The target is CoA pyrophosphatase from Hoyosellaceae.

Target sequence: MTLSVDRALETIARHRPEPVDAPGMQAATALIVTREQDPRALFIRRAQRDGDRWSGHAALPGGKVSPADADRIATARREAHEETGVTGLATIGALDDIKGWFRTGVVTPVVFTIPEPPPLILEPSEVADADWIPLEMLADRAARTRHPYPRLGPWKAWTVPFGETGEPLIIWGLTYRILRRFLDLCR

Starting minibinder sequence: HVKTEREKIVEVFKEVAAALNEQVPFDDSSADALRRMKEALKNSKTFEEFLKLMIEALKDFLEKVTDEDTAEVVEAIIRFLERELRKAQQ

This is the structural model for those sequences.
Amino acid sequence: MTLSVDRALETIARHRPEPVDAPGMQAATALIVTREQDPRALFIRRAQRDGDRWSGHAALPGGKVSPADADRIATARREAHEETGVTGLATIGALDDIKGWFRTGVVTPVVFTIPEPPPLILEPSEVADADWIPLEMLADRAARTRHPYPRLGPWKAWTVPFGETGEPLIIWGLTYRILRRFLDLCR
Amino acid sequence: HVKTEREKIVEVFKEVAAALNEQVPFDDSSADALRRMKEALKNSKTFEEFLKLMIEALKDFLEKVTDEDTAEVVEAIIRFLERELRKAQQ
Repeated sequence: MTLSVDRALETIARHRPEPVDAPGMQAATALIVTREQDPRALFIRRAQRDGDRWSGHAALPGGKVSPADADRIATARREAHEETGVTGLATIGALDDIKGWFRTGVVTPVVFTIPEPPPLILEPSEVADADWIPLEMLADRAARTRHPYPRLGPWKAWTVPFGETGEPLIIWGLTYRILRRFLDLCR
Repeated sequence: HVKTEREKIVEVFKEVAAALNEQVPFDDSSADALRRMKEALKNSKTFEEFLKLMIEALKDFLEKVTDEDTAEVVEAIIRFLERELRKAQQ
């Protein structure tokens, strides 16, 4: 199977998403893709915290808009740097805003590129682990799993070896949806 | 502790709402389903009545959905609700 990251990036660069004005939390995520021959994307495993339902979840770097952020691109860049130390990101553009049900907010997925994986310096209060996952691995049928959930699901997911230990990362939910959309553009 | 009708309704509603928020972007095609689910939460007298109204709202929403990933999530939610309905009728 052949992925064309250049095709996806060209489509995203031409895309002019209409901002969604909706109540609730305003956030941005950073989809950071390398320009390598076998492109990779940066994922994190969220740090474990009591009472935080996002604890331990697979995510893209990102977080809430701060008053000092000029725009959602600035939010995504700042959060990626704070969480993983990454610098040198070239902005491509953004995917459409994702509006939540029940007035829960808006997430803007911002797309960046970088020539190759830089060294990472993780913020341990936010990030338990981070790694660059080959996009071809996510496109491989072997990564496809169903995330077991006792009452709802199972949900579509990817499960991949992750980090230095290889402890599996389960990618599901909106993170899965964002990457599915990106990979569809690569085809 | 034996759960009341109201407690069962709220518990299931929270699970469905979380699944939608976690996996399904909200757009204009979602509005009717959101309204009907809120009405089911507010007005249902029994768990069985609540489940039937939720299933109806989501089945109607599914007919409008064109995105494959959204359709699969909504179908899974409907299957869950149908299982709960079968249990409630026993």

All structures and binding effects here are model predictions, so experiments might show something different.

The first variant, F26K in the loop after the binder's helix 1, is a better predicted binder than the start. Phenylalanine lies against target K99 and W101 and forms a backbone-to-backbone hydrogen bond with K99. Lysine keeps all of this and adds G100, its long aliphatic stem plausibly standing in for the ring. Binder N21 also gains hydrogen bonds to the backbone of target F102 and R103, so the benefit may be indirect. This variant becomes the incumbent, the design to beat.

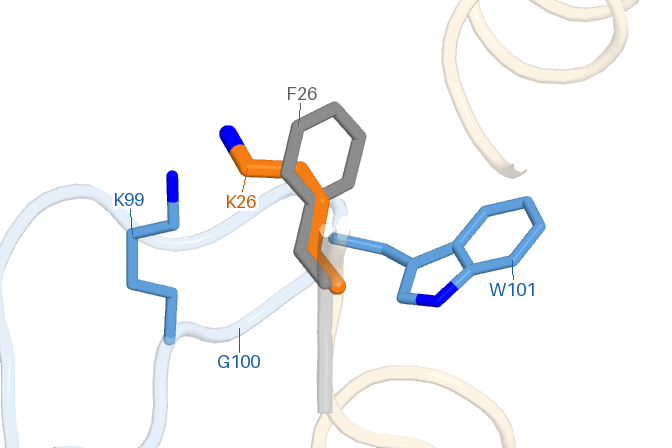
F26K beside target K99, G100 and W101, with the old side chain gray, the new one orange and target residues blue. In every panel, a dashed line is a polar contact in that particular model; the text goes by what most predictions agree on, which may be fewer bonds.

V24P, in the same loop, together with D67N, in the loop before helix 4, is predicted to diminish binding sharply. V24 rests against target W101 and hydrogen bonds to it through its own backbone. Proline, which has no backbone NH, loses both interactions and meets I98 instead. Neutralizing D67 removes its salt bridge to target R177. Either loss could matter, and the pair cannot tell us which matters more.

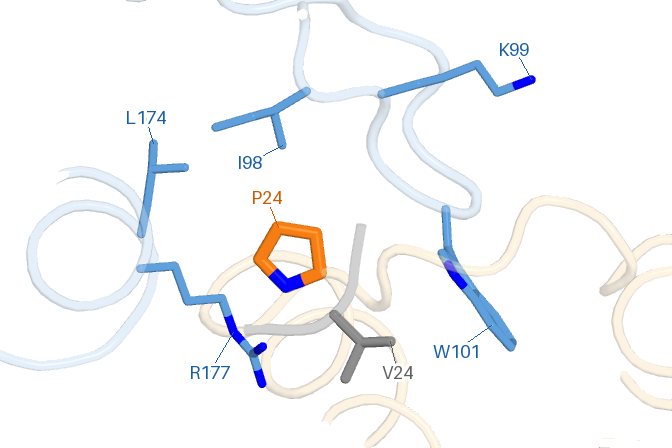
V24P with target I98, K99, W101, L174 and R177.

With E72R in helix 4, the predicted effect is strongly negative. The glutamate forms salt bridges with target R146 and K156, whereas arginine brings a positive charge up to those same positive residues. Attraction turning into repulsion is the likely cause.

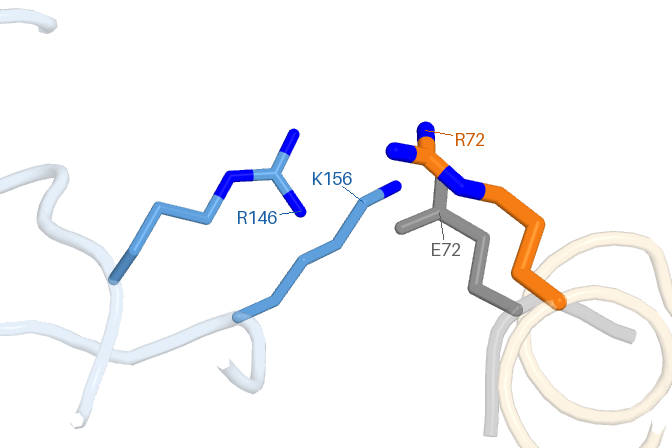
E72R with target R146 and K156.

Combining A17M in helix 1 with the loop mutation K26G gives a poorer predicted binder. The small alanine sits snugly against target F102, but the longer methionine only grazes it. Glycine preserves the backbone hydrogen bond to target K99 while giving up the other contacts with K99, G100 and W101, and it probably loosens the loop. Binder F13 and N21 also lose touch with F102. The cost could come from either mutation.

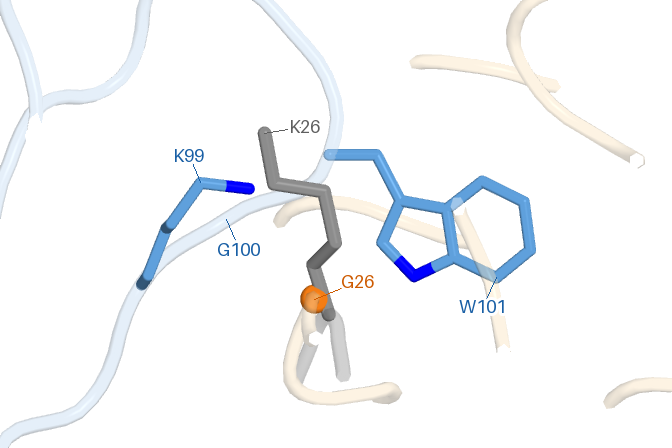
K26G with target K99, G100 and W101.

L20M in helix 1 plus I77F in helix 4 makes a much poorer predicted binder. In the incumbent, L20 lies against target W101, and I77 just brushes L152 and W155. The variant cannot be placed reliably on the target, so there are no new contacts to read. A more flexible chain at 20 or a bulky ring at 77 might upset the fit, but that is conjecture.

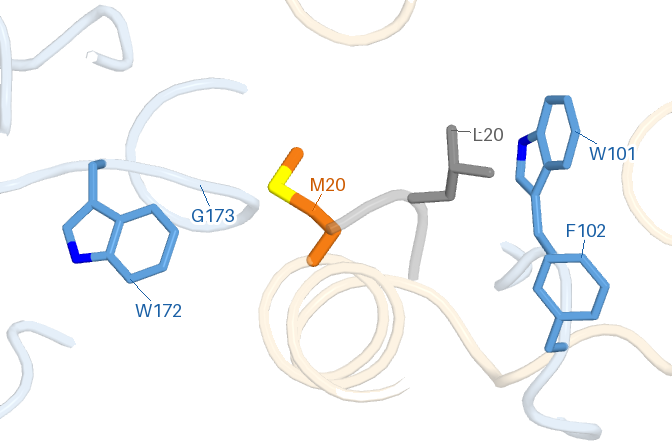
L20M laid onto the earlier design's pose, with target W101, F102, W172 and G173.

F13L, in helix 1, is predicted to diminish binding. Leucine still reaches target F102, as phenylalanine does, but binder N21 loses its hydrogen bonds to the backbone of F102 and R103 and picks up one to T104. A broad aromatic partner may hold the target's F102 loop in place better than a smaller aliphatic one.

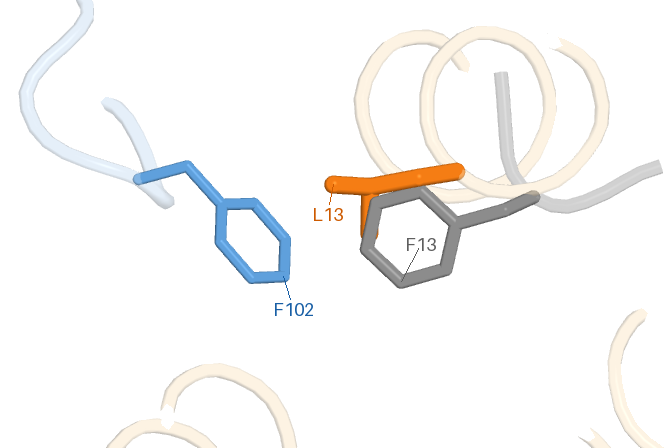
F13L with target F102.

The predicted effect of F80Y, in helix 4, is essentially neutral. Both rings lie against target R151 and L152, and the added hydroxyl finds no new partner. The incumbent keeps F80.

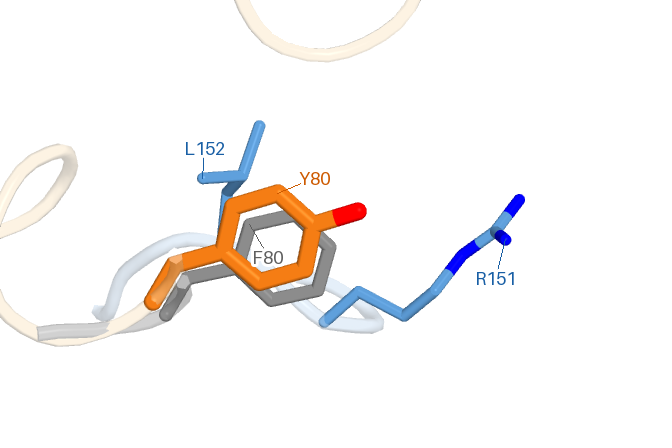
F80Y with target R151 and L152.

F13T, back in helix 1, has a strongly negative predicted effect. The short, polar threonine makes no lasting contact with the target, leaving F102 without its partner ring. Binder N21 again loses its hydrogen bond to the R103 backbone, and binder E11 loses its salt bridge to target R151. Leucine and threonine together suggest that the cost rises as hydrophobic surface is removed here.

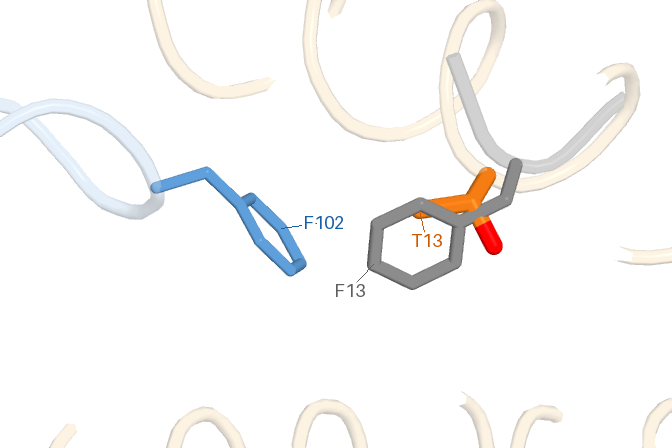
F13T with target F102.

The pair A18P in helix 1 and E84K in helix 4 is predicted to diminish binding greatly. Alanine makes only a glancing contact with target R53, and proline does little more with R53 and Y149, but a proline within a helix interrupts its backbone hydrogen bonding. E84K replaces a salt bridge to target R151 with a nearby positive charge, and binder E11 loses its bridge to R151 too. Helix strain and repulsion are both plausible causes.

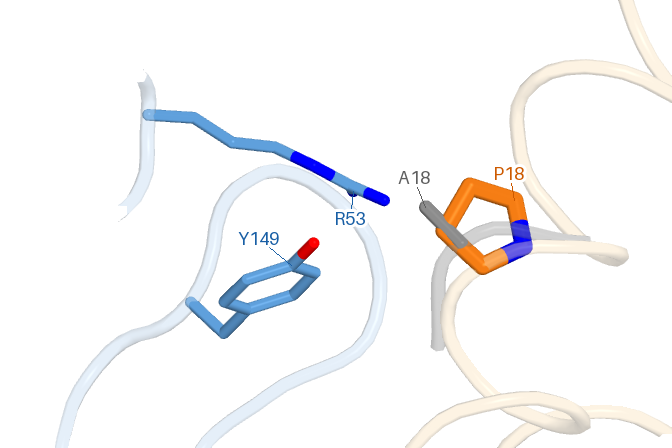
A18P with target R53 and Y149.

N21D in helix 1, made with F61Y in helix 3, is predicted to boost binding. Like asparagine, aspartate hydrogen bonds to the backbone of target W101, F102 and R103, although it no longer lies against R103. A carboxylate is a strong acceptor for backbone NH groups, which may suit this loop. Tyrosine keeps the phenylalanine's contact with W101. Elsewhere, binder E15 gains a salt bridge to target R53 and binder P25 reaches R177. Neither mutation can be credited alone, and both carry forward in the new incumbent.

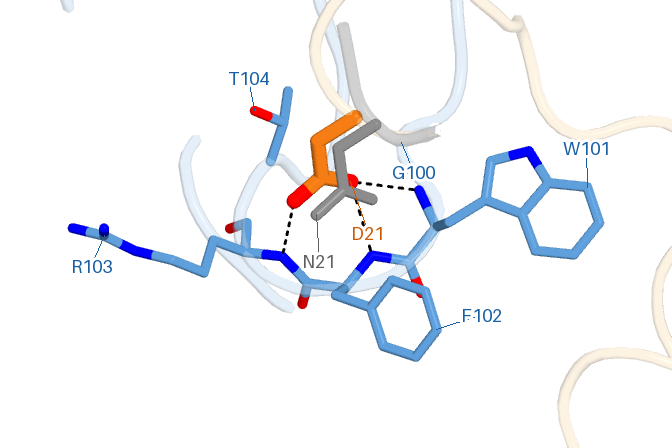
N21D with target G100, W101, F102, R103 and T104.

The helix 1 variant A17V is a far poorer predicted binder. Alanine fits against target F102, whereas with valine the model finds no dependable arrangement of the complex. Valine is bulkier close to the backbone and less comfortable in a helix. Considering the methionine tried earlier as well, I infer that this position has little spare room.

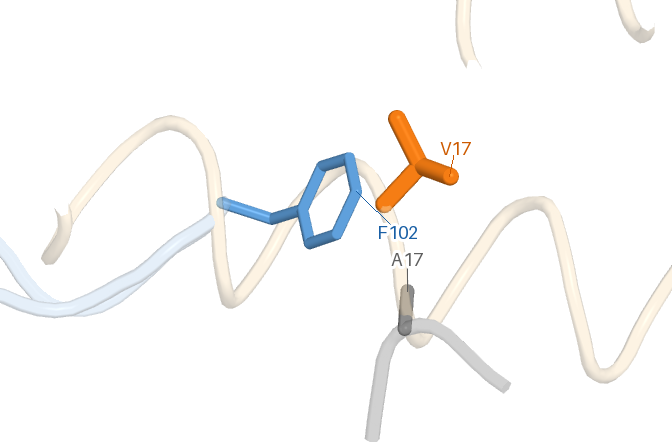
A17V laid onto the earlier design's pose, with target F102.

E15I and E22I, both in helix 1, leave predicted binding about where it is. Position 15 trades its salt bridge with target R53 for nonpolar contact with R151 and L152. Position 22 gives up its hydrogen bond and contact with target W54 to lie against Y149 and W172, while its backbone hydrogen bond with L174 survives. The new hydrophobic contacts may simply offset the lost polar ones. Both glutamates stay in the incumbent.

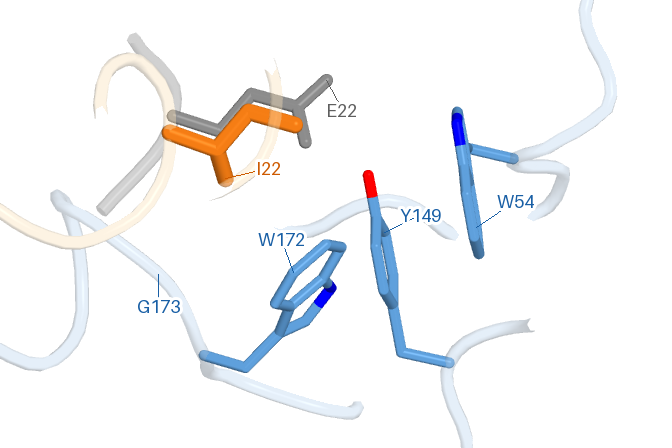
E22I with target W54, Y149, W172 and G173.

For K26F, which restores the original loop residue, the predicted effect is positive, and this variant becomes the incumbent. Phenylalanine makes the same contacts as lysine with target K99, G100 and W101, including the backbone hydrogen bond, and binder D21 gains contact with R103. The contacts do not explain why the preference has flipped since the first variant. D21 and Y61 are now present, so the better residue at 26 may depend on its surroundings.

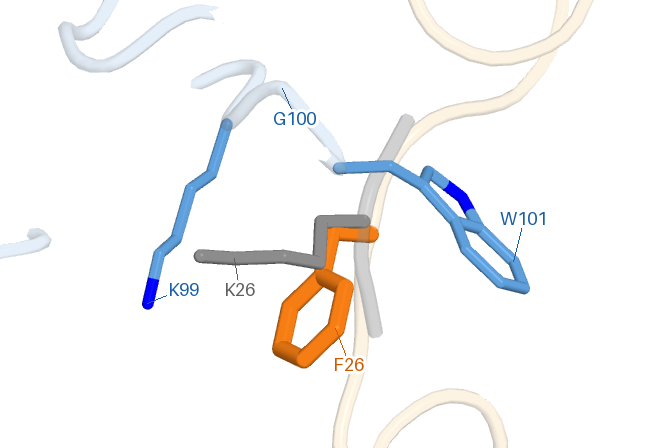
K26F with target K99, G100 and W101.

A18D, in helix 1, has no appreciable predicted effect. Where alanine only skims target R53, aspartate forms a salt bridge with R103. Binder D21 loses its close contact against R103 at the same time, so the arginine may just be switching partners. Alanine is retained.

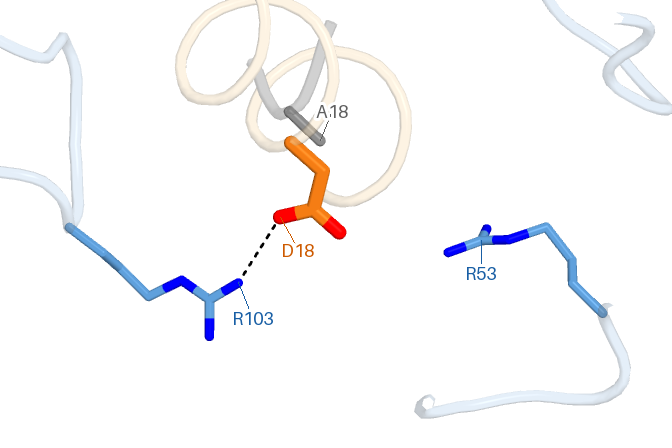
A18D with target R53 and R103.

F80D, in helix 4, yields a poorer predicted binder. The ring covers both target R151 and L152, while aspartate touches only L152 and forms no salt bridge with the arginine. Since tyrosine is tolerated here, a broad aromatic face seems more useful than an opposite charge.

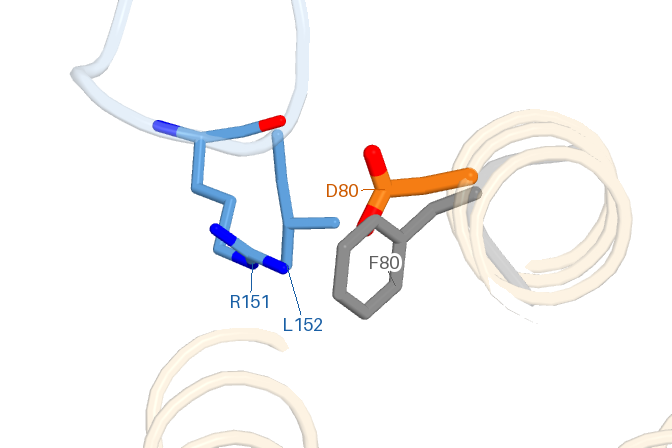
F80D with target R151 and L152.

Together, D21E in helix 1 and A33D in helix 2 are predicted to diminish binding severely. The longer glutamate keeps the hydrogen bonds to the backbone of target W101 and F102, but loses the one to R103. A33D puts a charge where a methyl group meets W101, and that contact disappears. Binder M37 and K38 also come away from F102, and a new salt bridge from binder D28 to target K99 does not rescue the design. Either the extra reach at 21 or the charge at 33 could be responsible.

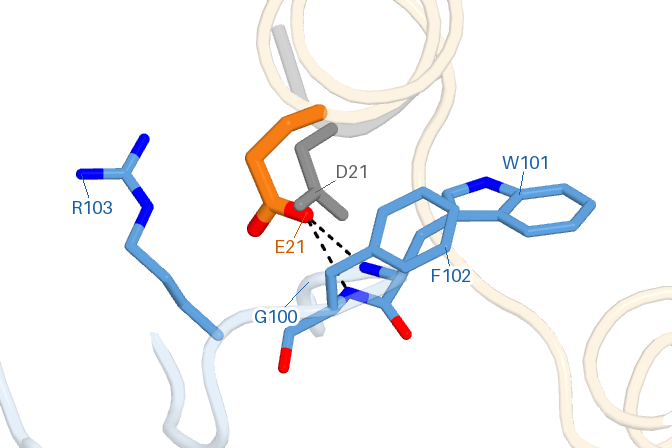
D21E with target G100, W101, F102 and R103.

V73L, in helix 4, has a negative predicted effect. Both side chains rest against target W155, but with leucine, binder D69 loses its salt bridge to target R177. The larger residue may nudge the helix away from its charged partners, and it is not kept.

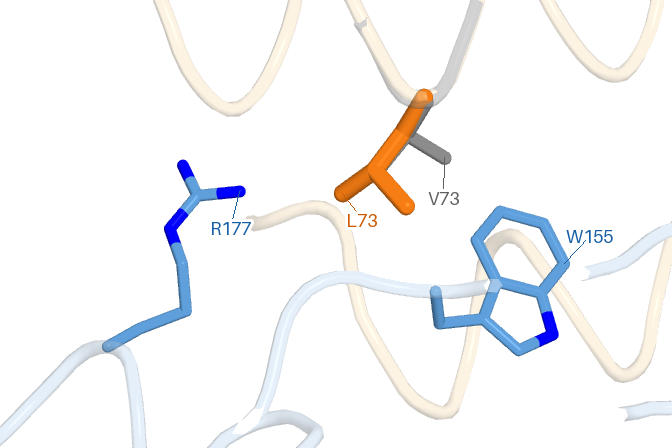
V73L with target W155 and R177.

The best design overall is the incumbent produced by K26F. With position 26 back to phenylalanine, it differs from the start only by N21D and F61Y, yet it is a far better predicted binder, with a confidently modelled interface.

Final sequence: HVKTEREKIVEVFKEVAAALDEQVPFDDSSADALRRMKEALKNSKTFEEFLKLMIEALKDYLEKVTDEDTAEVVEAIIRFLERELRKAQQ

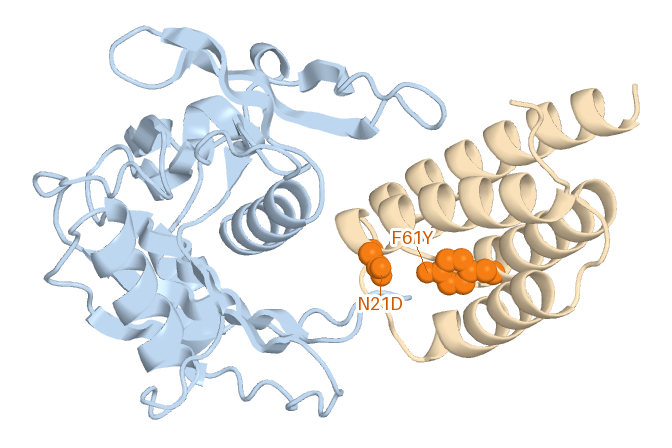
The whole final complex, with the target pale blue, the binder pale orange and the side chains that differ from the start as orange spheres.

The predictions favor a binder that encloses the target's W101 and F102 in a closely fitted, largely hydrophobic cradle. Binder L20, V24, F26, A33, L34 and Y61 surround W101, while F13, A17, L34, M37 and K38 meet F102. Position 13 does best with a large aromatic residue and position 17 with alanine. Position 26 accepts phenylalanine or lysine, depending on context. A short hydrogen bond acceptor at 21 engages the backbone of this target loop, with aspartate favored in combination with Y61, and the binder backbone at 22, 24 and 26 bonds to target L174, W101 and K99.

Along helix 4, the predictions favor a compact valine at 73 against target W155 and an aromatic ring at 80 against R151 and L152. Acidic residues at binder 67, 69 and 72 suit the positive patch around target K156, R177 and R180.

The clearest things to avoid are a positive charge at 72, extra bulk at 17 or 73, and smaller or polar replacements for the ring at 13 or an acid at 80. Proline at 18 or 24, glycine at 26, charge at 33, lysine at 84 and the other mutations from poorer pairs also deserve caution, though none was tested alone. An added salt bridge or hydrophobic contact need not improve predicted binding when it displaces an existing interaction.